# An antibody Fv against a Nitrospinaceae signal transduction protein

We begin with an antibody Fv modelled against a signal transduction protein from Nitrospinaceae. All structures and changes in binding described here came from computation, not experiment.

The target: MESIESQMTTPVINIYSEATAKEAAQLMKEKRIGSLLIKGYEGYVGIVSEKDLLYKVVGEDLPPNTVRLSSIMTESILSIEKTASSSKASILMLKYKINHLAITENDDIVGILSIKDLVHTKEKQSS

The starting design: VH: EVKLDETGGGLVQPGRPMKLSCVASGFIFKNYNMNWVRQSPEKGLEWVAQIRARSEGYETYYSDSVKGRFTISRDDSKSSVYLQMNNLRAEDMGIYYCTSYKRVNEYWGQGTLVTVSA VL: DVVMTQTPLSLPVSLGDQASISCRSSQSYEEAQINTNLHWYLQKPGQSPKLLIYKVSNRYSGVPDRFSGSGSGTDFTLKISRVEAEDLGVYFCSQTVMFETTFGGGTKLEIK

Here is the predicted structure of the unmutated complex.
Amino acid sequence: MESIESQMTTPVINIYSEATAKEAAQLMKEKRIGSLLIKGYEGYVGIVSEKDLLYKVVGEDLPPNTVRLSSIMTESILSIEKTASSSKASILMLKYKINHLAITENDDIVGILSIKDLVHTKEKQSS
Amino acid sequence: EVKLDETGGGLVQPGRPMKLSCVASGFIFKNYNMNWVRQSPEKGLEWVAQIRARSEGYETYYSDSVKGRFTISRDDSKSSVYLQMNNLRAEDMGIYYCTSYKRVNEYWGQGTLVTVSA
Amino acid sequence: DVVMTQTPLSLPVSLGDQASISCRSSQSYEEAQINTNLHWYLQKPGQSPKLLIYKVSNRYSGVPDRFSGSGSGTDFTLKISRVEAEDLGVYFCSQTVMFETTFGGGTKLEIK
């Protein structure tokens, strides 16, 4: 089984909480990632995902350039140590119905793991 | 002024159902996640269930102790959240509070008492 | 699962004393870390809990500045600089992980 460290996205891509949903979507497109850590004045204050953009902006018919990330972000940042197993990461994602998980090393966020990364890896291994 | 007004509590025999209601006013109800929290002498404060705002897809979540027996629902046109409680047990006894949450805003009702007695 | 442990269970004080209440999170997930959505509540007799402090250290609207919260990691503290009669009651901490909120067992602040 591949380690979380080999499957995670690094370096960590982030954006400030004052940025707009449009800017977040553009950054996600440019970097080909499904979530962003949100920086506030004193470190990370949340996470925003494609699902947040879909449900809280597009699904509410709001102009993306008028919506601040602080108003749509998920304020709970759930993380797991990079030495943990990918199956424990999968269990955690299923429990909380999240598709992305922050990865830590000594309390520092060093990467992001997506559920797509875990599923894609397992499909390749079967060949 | 914000108000959350719980009703529907009372005496119920074990194994029987009960439905709680909470009517909200003083805020834009459809934008808030809604919870039920209960309080008993034995277990203290215990989160029971949540239903998310419309913008979060009305997703529902339950504590393990009530999953499969309780159903949370909402009607945004009536500014109301409900808790259908089936197959009630002695451990479900307590005061049930309706709470609302959006970002830093949090409101609590006064509670409705649920007594489960043979 | 997360367990919130409060100490002390009972805190007798004289009016005017400083009071300090501790809350510790177990972080029951072996590798999981929980951010600091930690809150403090006061429940007076016959009332529902009232929010005092949100996200560790932020006073909720209308809460006197004699209340302060601090802490990080798994260890958090609520302090009351000078206890007044209106401060008596049961204090609860809570921690929210996504949709799930876990409450401490409570600390009763009472007169000696």

The prefixes H: and L: mark the antibody's heavy and light chains, and residues without a prefix belong to the target. Numbering runs sequentially along each chain.

The heavy chain made largely polar contacts. In CDR-H2, H:Arg54 and H:Glu59 formed salt bridges with Glu60 and Lys51, while H:Arg103 of CDR-H3 hydrogen-bonded to the Ser70 backbone. On the light chain, CDR-L1 reached Glu75, Ser76, Leu92 and Asp107, and CDR-L3 gathered around Tyr96. Each step mutated the best design so far, which we will call the template.

## Polar contacts around the site

Step 1, H:R54I/H:E59Y, was predicted to be deleterious. It replaced the charged partners of Glu60 and Lys51 with uncharged side chains, and the variant could not be placed reliably on the target. Lost charge pairing was a plausible cause, though neither mutation could be singled out.

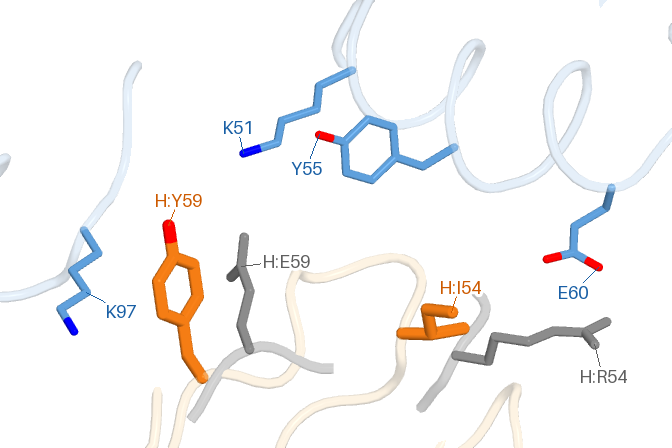
H:R54I/H:E59Y near Lys51, Tyr55, Glu60 and Lys97, with old side chains in gray, new ones in orange and target residues in blue. Throughout, dashed lines are the polar contacts of just the one model drawn; only those that persist from model to model count as bonds in the text.

With L:N37R in step 2, predicted binding was weaker. In CDR-L1, L:Asn37 had hydrogen-bonded to Ser76. Arginine may have been too long for that spot, but there was no dependable pose to show it.

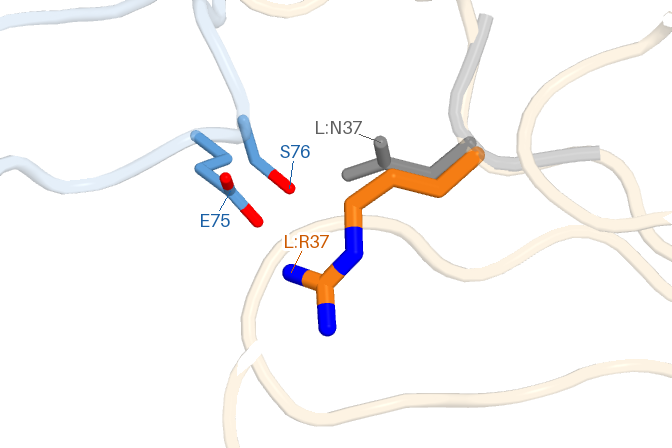
L:N37R beside Glu75 and Ser76, with the variant laid onto the earlier design's pose.

Step 3 paired H:E59L/L:E31D, and the variant was predicted to bind worse. Leucine could not keep the salt bridge to Lys51, while the CDR-L1 mutation shortened a glutamate that had only grazed Ser79. The pose was again uncertain, leaving the cause open.

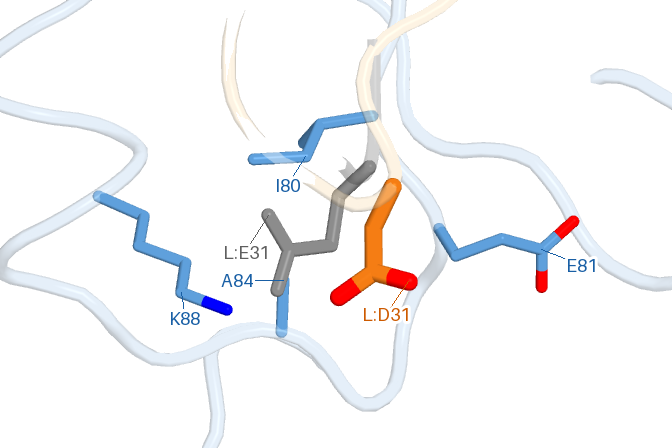
L:E31D with Ile80, Glu81, Ala84 and Lys88.

In step 4, L:E100L was predicted to be neutral. This CDR-L3 glutamate had only skirted Lys95 and Tyr96, and leucine merely brushed Tyr96, so little seemed to be at stake. CDR-L1 gained contacts with Ser79, Leu92 and Ile109 to no net effect, and the starting design remained the template.

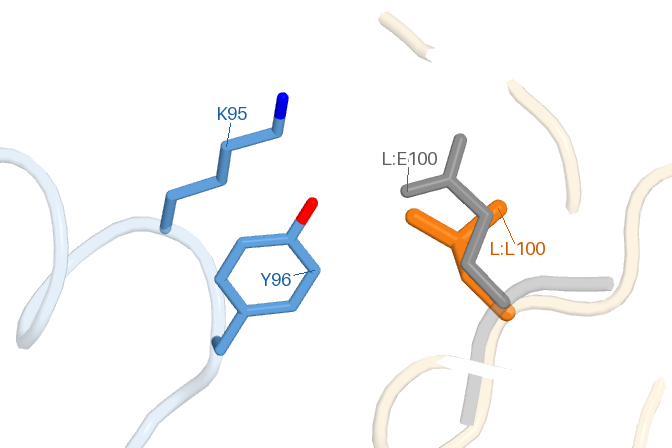
L:E100L next to Lys95 and Tyr96.

Step 5 introduced H:S55R, and this design was predicted to bind more tightly. The CDR-H2 serine had rested against Glu60. Arginine kept that contact and added a hydrogen bond to the Ser71 backbone, suggesting that its reach helped.

The light chain shifted too. L:Asn37 let go of Ser76, while L:Ala32 and L:Ile34 paired backbone to backbone with Ser79 and Ile77, much as neighbouring strands do in a sheet. This variant became the template.

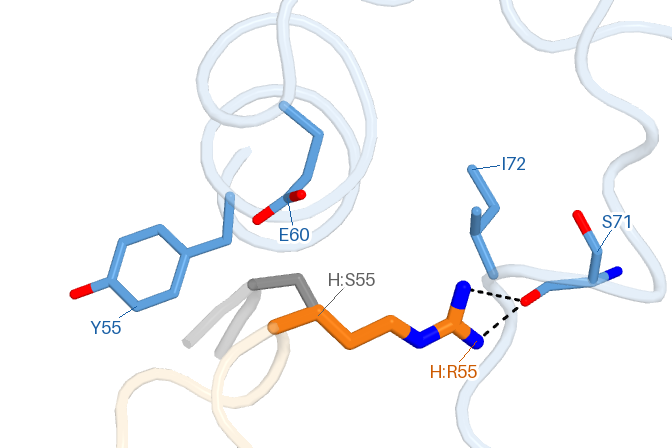
H:S55R among Tyr55, Glu60, Ser71 and Ile72.

## The CDR3 loops, Tyr96 and Glu75

Step 6, L:A32T/L:V97F, was expected to give a weaker binder. Threonine kept the backbone pairing with Ser79 but lost a further hydrogen bond to it. In CDR-L3, phenylalanine reached Leu78 as well as Tyr96, the valine's old partner. Meanwhile, the template's salt bridges from L:Lys55 to Glu75 and from L:Glu100 to Lys95 disappeared, so the added bulk may have cost more than it brought.

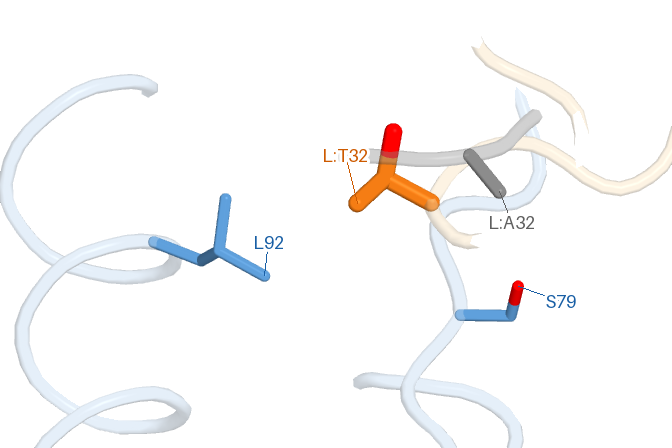
L:A32T with Ser79 and Leu92.

Predicted binding was also weaker for L:M98G/L:E100L in step 7. Glycine traded methionine's packing against Leu78 and Tyr96 for a backbone hydrogen bond to Ser76. Leucine gave up a salt bridge to Lys95 and a hydrogen bond to Tyr96. Recall that L:E100L had made no difference when the glutamate was hardly engaged. It now had more to lose, although the paired mutation prevented a firm attribution.

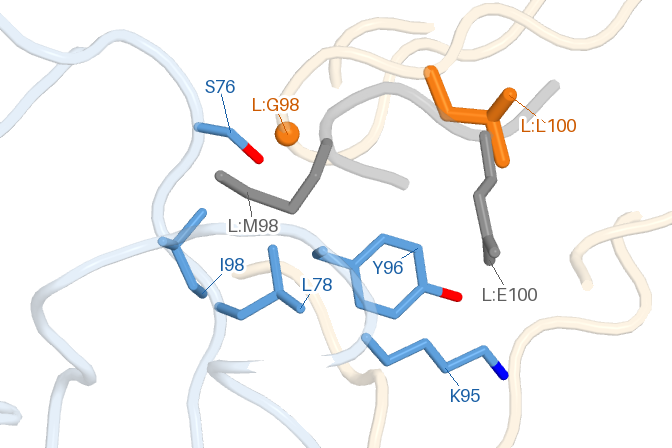
L:M98G/L:E100L facing Ser76, Leu78, Lys95, Tyr96 and Ile98.

The step 8 variant, H:R103Q/L:F99W, was predicted to bind more weakly. In the template, H:Arg103 held both the Ser70 backbone and the Glu75 carboxylate. Glutamine still hydrogen-bonded to Glu75, but without a complementary charge.

In CDR-L3, tryptophan kept the Tyr96 contact and spread onto Lys97, which lost the salt bridge it had by then formed with H:Glu59. L:Ala32 also parted from Ser79. Either the missing charge or the larger ring could have been responsible.

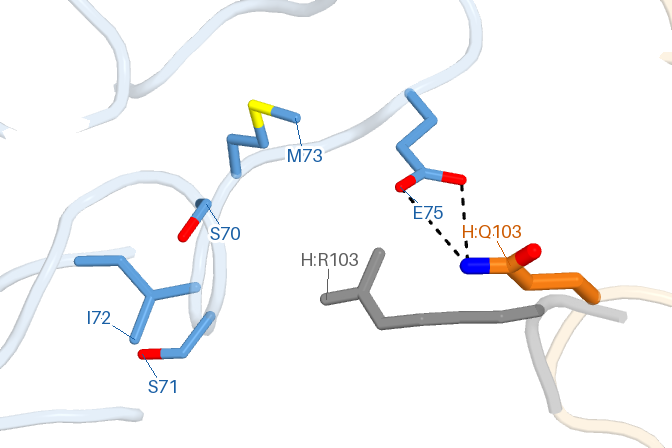
H:R103Q near Ser70, Ser71, Met73 and Glu75.

## The Ser79 strand and the Glu60 helix

Step 9, L:A32L, left predicted binding about the same. Leucine lost alanine's backbone bonds to Ser79 and only just reached Ile77, while L:Asn37 regained Ser76. The loop appeared to have exchanged one arrangement for a comparable one, and the template was unchanged.

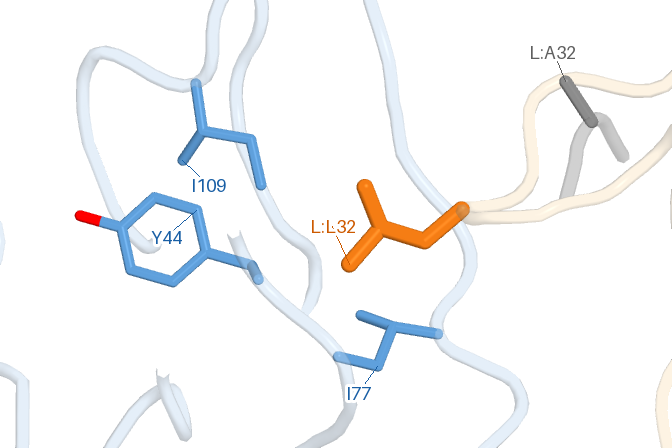
L:A32L near Tyr44, Ile77 and Ile109, with the old binder laid onto the new pose.

In step 10, H:R54Q was predicted to be deleterious. Arginine had formed a salt bridge with Glu60, whereas glutamine found no lasting partner. Because this mutation came alone, it argued more directly than step 1 that Glu60 favored a positive charge here.

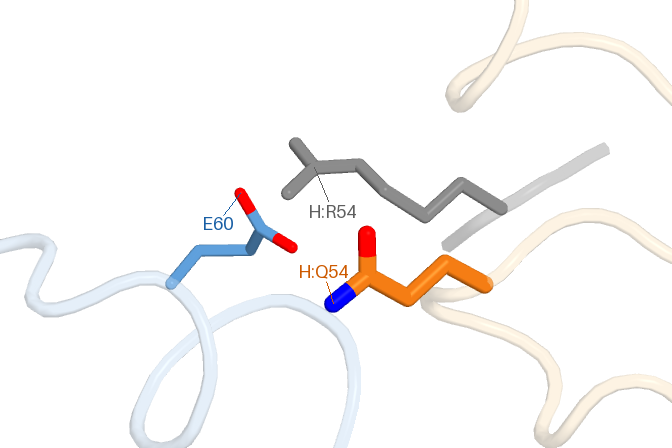
H:R54Q opposite Glu60.

Step 11 brought L:A32K, and predicted binding was far stronger. Lysine preserved alanine's backbone hydrogen bonds to Ser79 and added a salt bridge to Asp107. Notice how the work was divided: the main chain held the target's strand while the long side chain reached an acid on a nearby loop. That combination probably explained the gain.

Elsewhere, L:Met98 settled against Ser76, and H:Arg55 came close to the like-charged Lys56. This design became the template, carrying H:S55R with it.

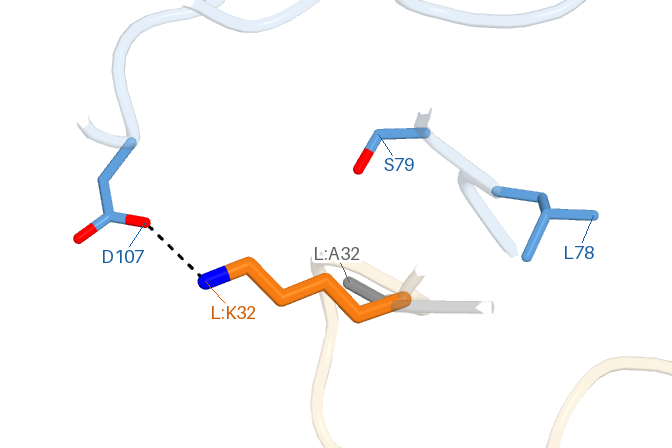
L:A32K with Leu78, Ser79 and Asp107.

With H:R55Y/L:K32W in step 12, the design was predicted to bind far worse. Tyrosine still lay against Lys56 and Glu60 and removed the like-charge encounter, but it lost the bond to Ser71. Tryptophan gave up both the Asp107 salt bridge and the Ser79 hydrogen bonds, and nearby L:Glu30 and L:Glu31 lost contacts with Glu81, Ala84 and Leu92. CDR-L1 seemed to have partly peeled away, though each mutation's share was unknown.

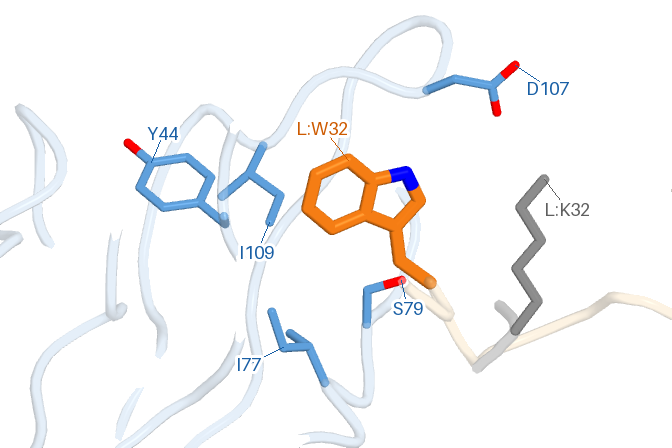
L:K32W near Ile77, Ser79, Asp107 and Ile109, with the old binder laid onto the new pose.

## The helix from Lys88 to Tyr96

Step 13, L:Y29R/L:E31I, was predicted to be beneficial. L:Tyr29 had leaned on Glu81, which arginine scarcely reached. L:Glu31 had formed a salt bridge with Lys88 and touched Leu92, whereas isoleucine nestled among Ile80, Lys88 and Leu92.

A branched hydrocarbon suits such a patch, since even lysine is nonpolar along its stem. Better packing may have outweighed the lost salt bridge, but both mutations also made the loop more positive, and neither was tried alone. Both entered the template.

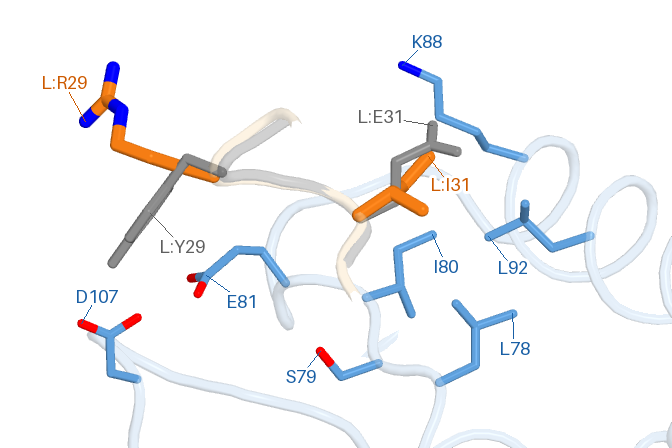
L:Y29R/L:E31I around Ile80, Glu81, Lys88 and Leu92.

For L:L38V/L:M98G in step 14, predicted binding was essentially unchanged. Neither L:Leu38 nor its replacement made lasting contact with the target. Glycine lost most of methionine's packing against Ser76, Leu78, Tyr96 and Ile98. New contacts may have compensated, including a hydrogen bond from H:Tyr101 to Glu75 and packing of L:Gln33 against Leu78. The pair was not carried forward.

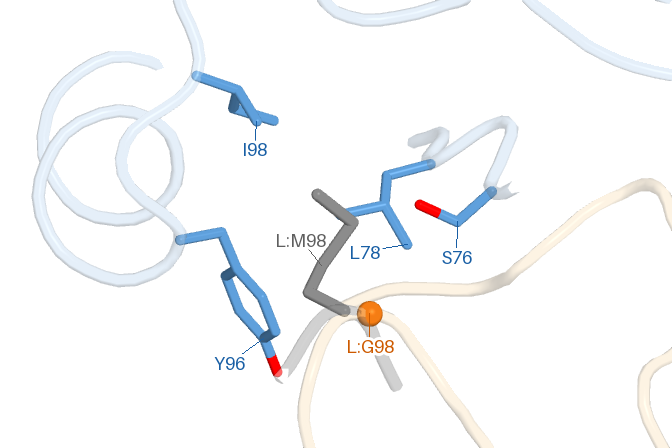
L:M98G with Ser76, Leu78, Tyr96 and Ile98.

## The stretch from Glu75 to Ser79

Step 15 made L:K32N, which was expected to be a weaker binder. Asparagine kept the backbone bonds to Ser79 but lost the salt bridge to Asp107. Although neighbouring contacts also shifted, this comparison supported the idea that lysine's charge and reach mattered beyond the backbone pairing.

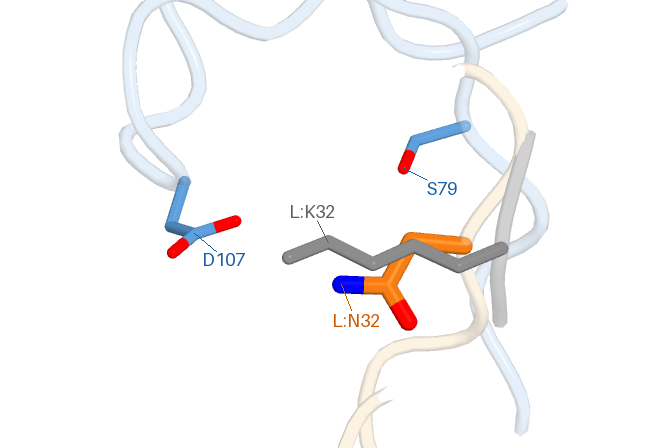
L:K32N beside Ser79 and Asp107.

In step 16, L:Q33P was predicted to be deleterious. Glutamine had lain against Ser76, and proline met Leu78 instead. L:Ile34 and L:Asn35 changed partners, and L:Asp1 lost its salt bridge to Lys95. Proline's ring restricts the backbone, which may have been awkward between residues paired with the target's main chain.

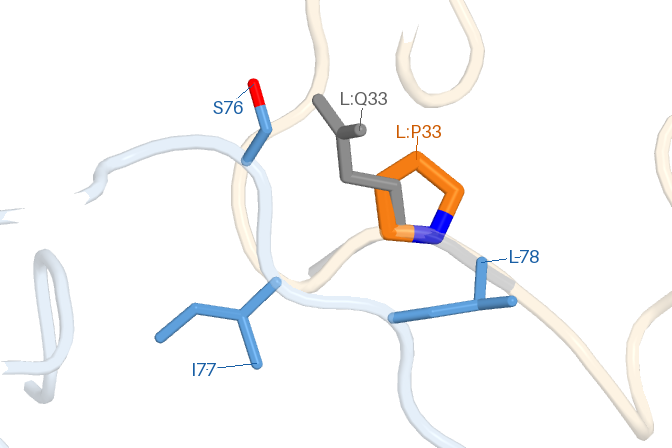
L:Q33P alongside Ser76, Ile77 and Leu78.

Step 17 combined H:R103K/L:Q33P, and predicted binding was weaker. Lysine retained the positive charge yet held neither Ser70 nor Glu75, perhaps because it lacked arginine's broad, hydrogen-bonding tip. Proline left Ser76 and only grazed Ile77 and Leu78. Since proline had been unfavorable alone, the cost of the lysine remained unclear.

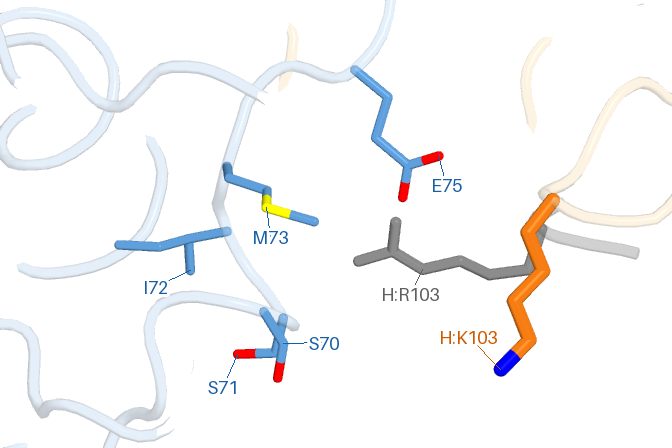
H:R103K near Ser70, Ser71, Met73 and Glu75.

## The interface as a whole

The best design was the template from step 13, carrying H:S55R/L:Y29R/L:E31I/L:A32K. It was predicted to bind far better than the start, and its interface was modelled with confidence.

Its sequence: VH: EVKLDETGGGLVQPGRPMKLSCVASGFIFKNYNMNWVRQSPEKGLEWVAQIRARREGYETYYSDSVKGRFTISRDDSKSSVYLQMNNLRAEDMGIYYCTSYKRVNEYWGQGTLVTVSA VL: DVVMTQTPLSLPVSLGDQASISCRSSQSREIKQINTNLHWYLQKPGQSPKLLIYKVSNRYSGVPDRFSGSGSGTDFTLKISRVEAEDLGVYFCSQTVMFETTFGGGTKLEIK

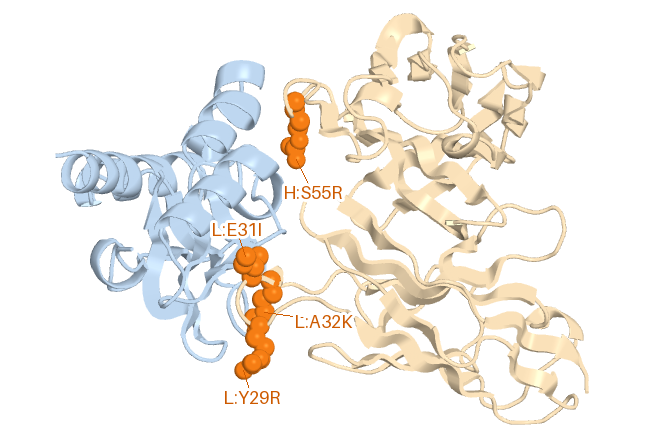
The final complex, with the target in pale blue, the binder in pale orange and the side chains that differ from the start as orange spheres.

So what did this target want from a binder? The predictions favored a CDR-L1 running backbone to backbone along Ile77, Ser79 and Glu81, with a long, positive side chain, L:Lys32, reaching Asp107. They also favored nonpolar L:Ile31 against Ile80 and Leu92, at least in the company of L:Arg29. CDR-L3 covered Tyr96 with L:Met98 and L:Phe99 and offered the acidic L:Glu100 to Lys95, although the methionine was dispensable in one setting.

On the heavy chain, the predictions favored arginines: H:Arg54 for Glu60, H:Arg55 for the Ser71 backbone and, less certainly, H:Arg103 for Ser70 and Glu75. They argued against neutralizing those charges, putting proline in place of L:Gln33, or replacing L:Asn37 with arginine. Every variant that introduced an aromatic side chain was also predicted to bind worse, though always alongside a second mutation. The clearest predicted gains came from long, basic side chains that reached a specific partner while keeping the contacts their position already made.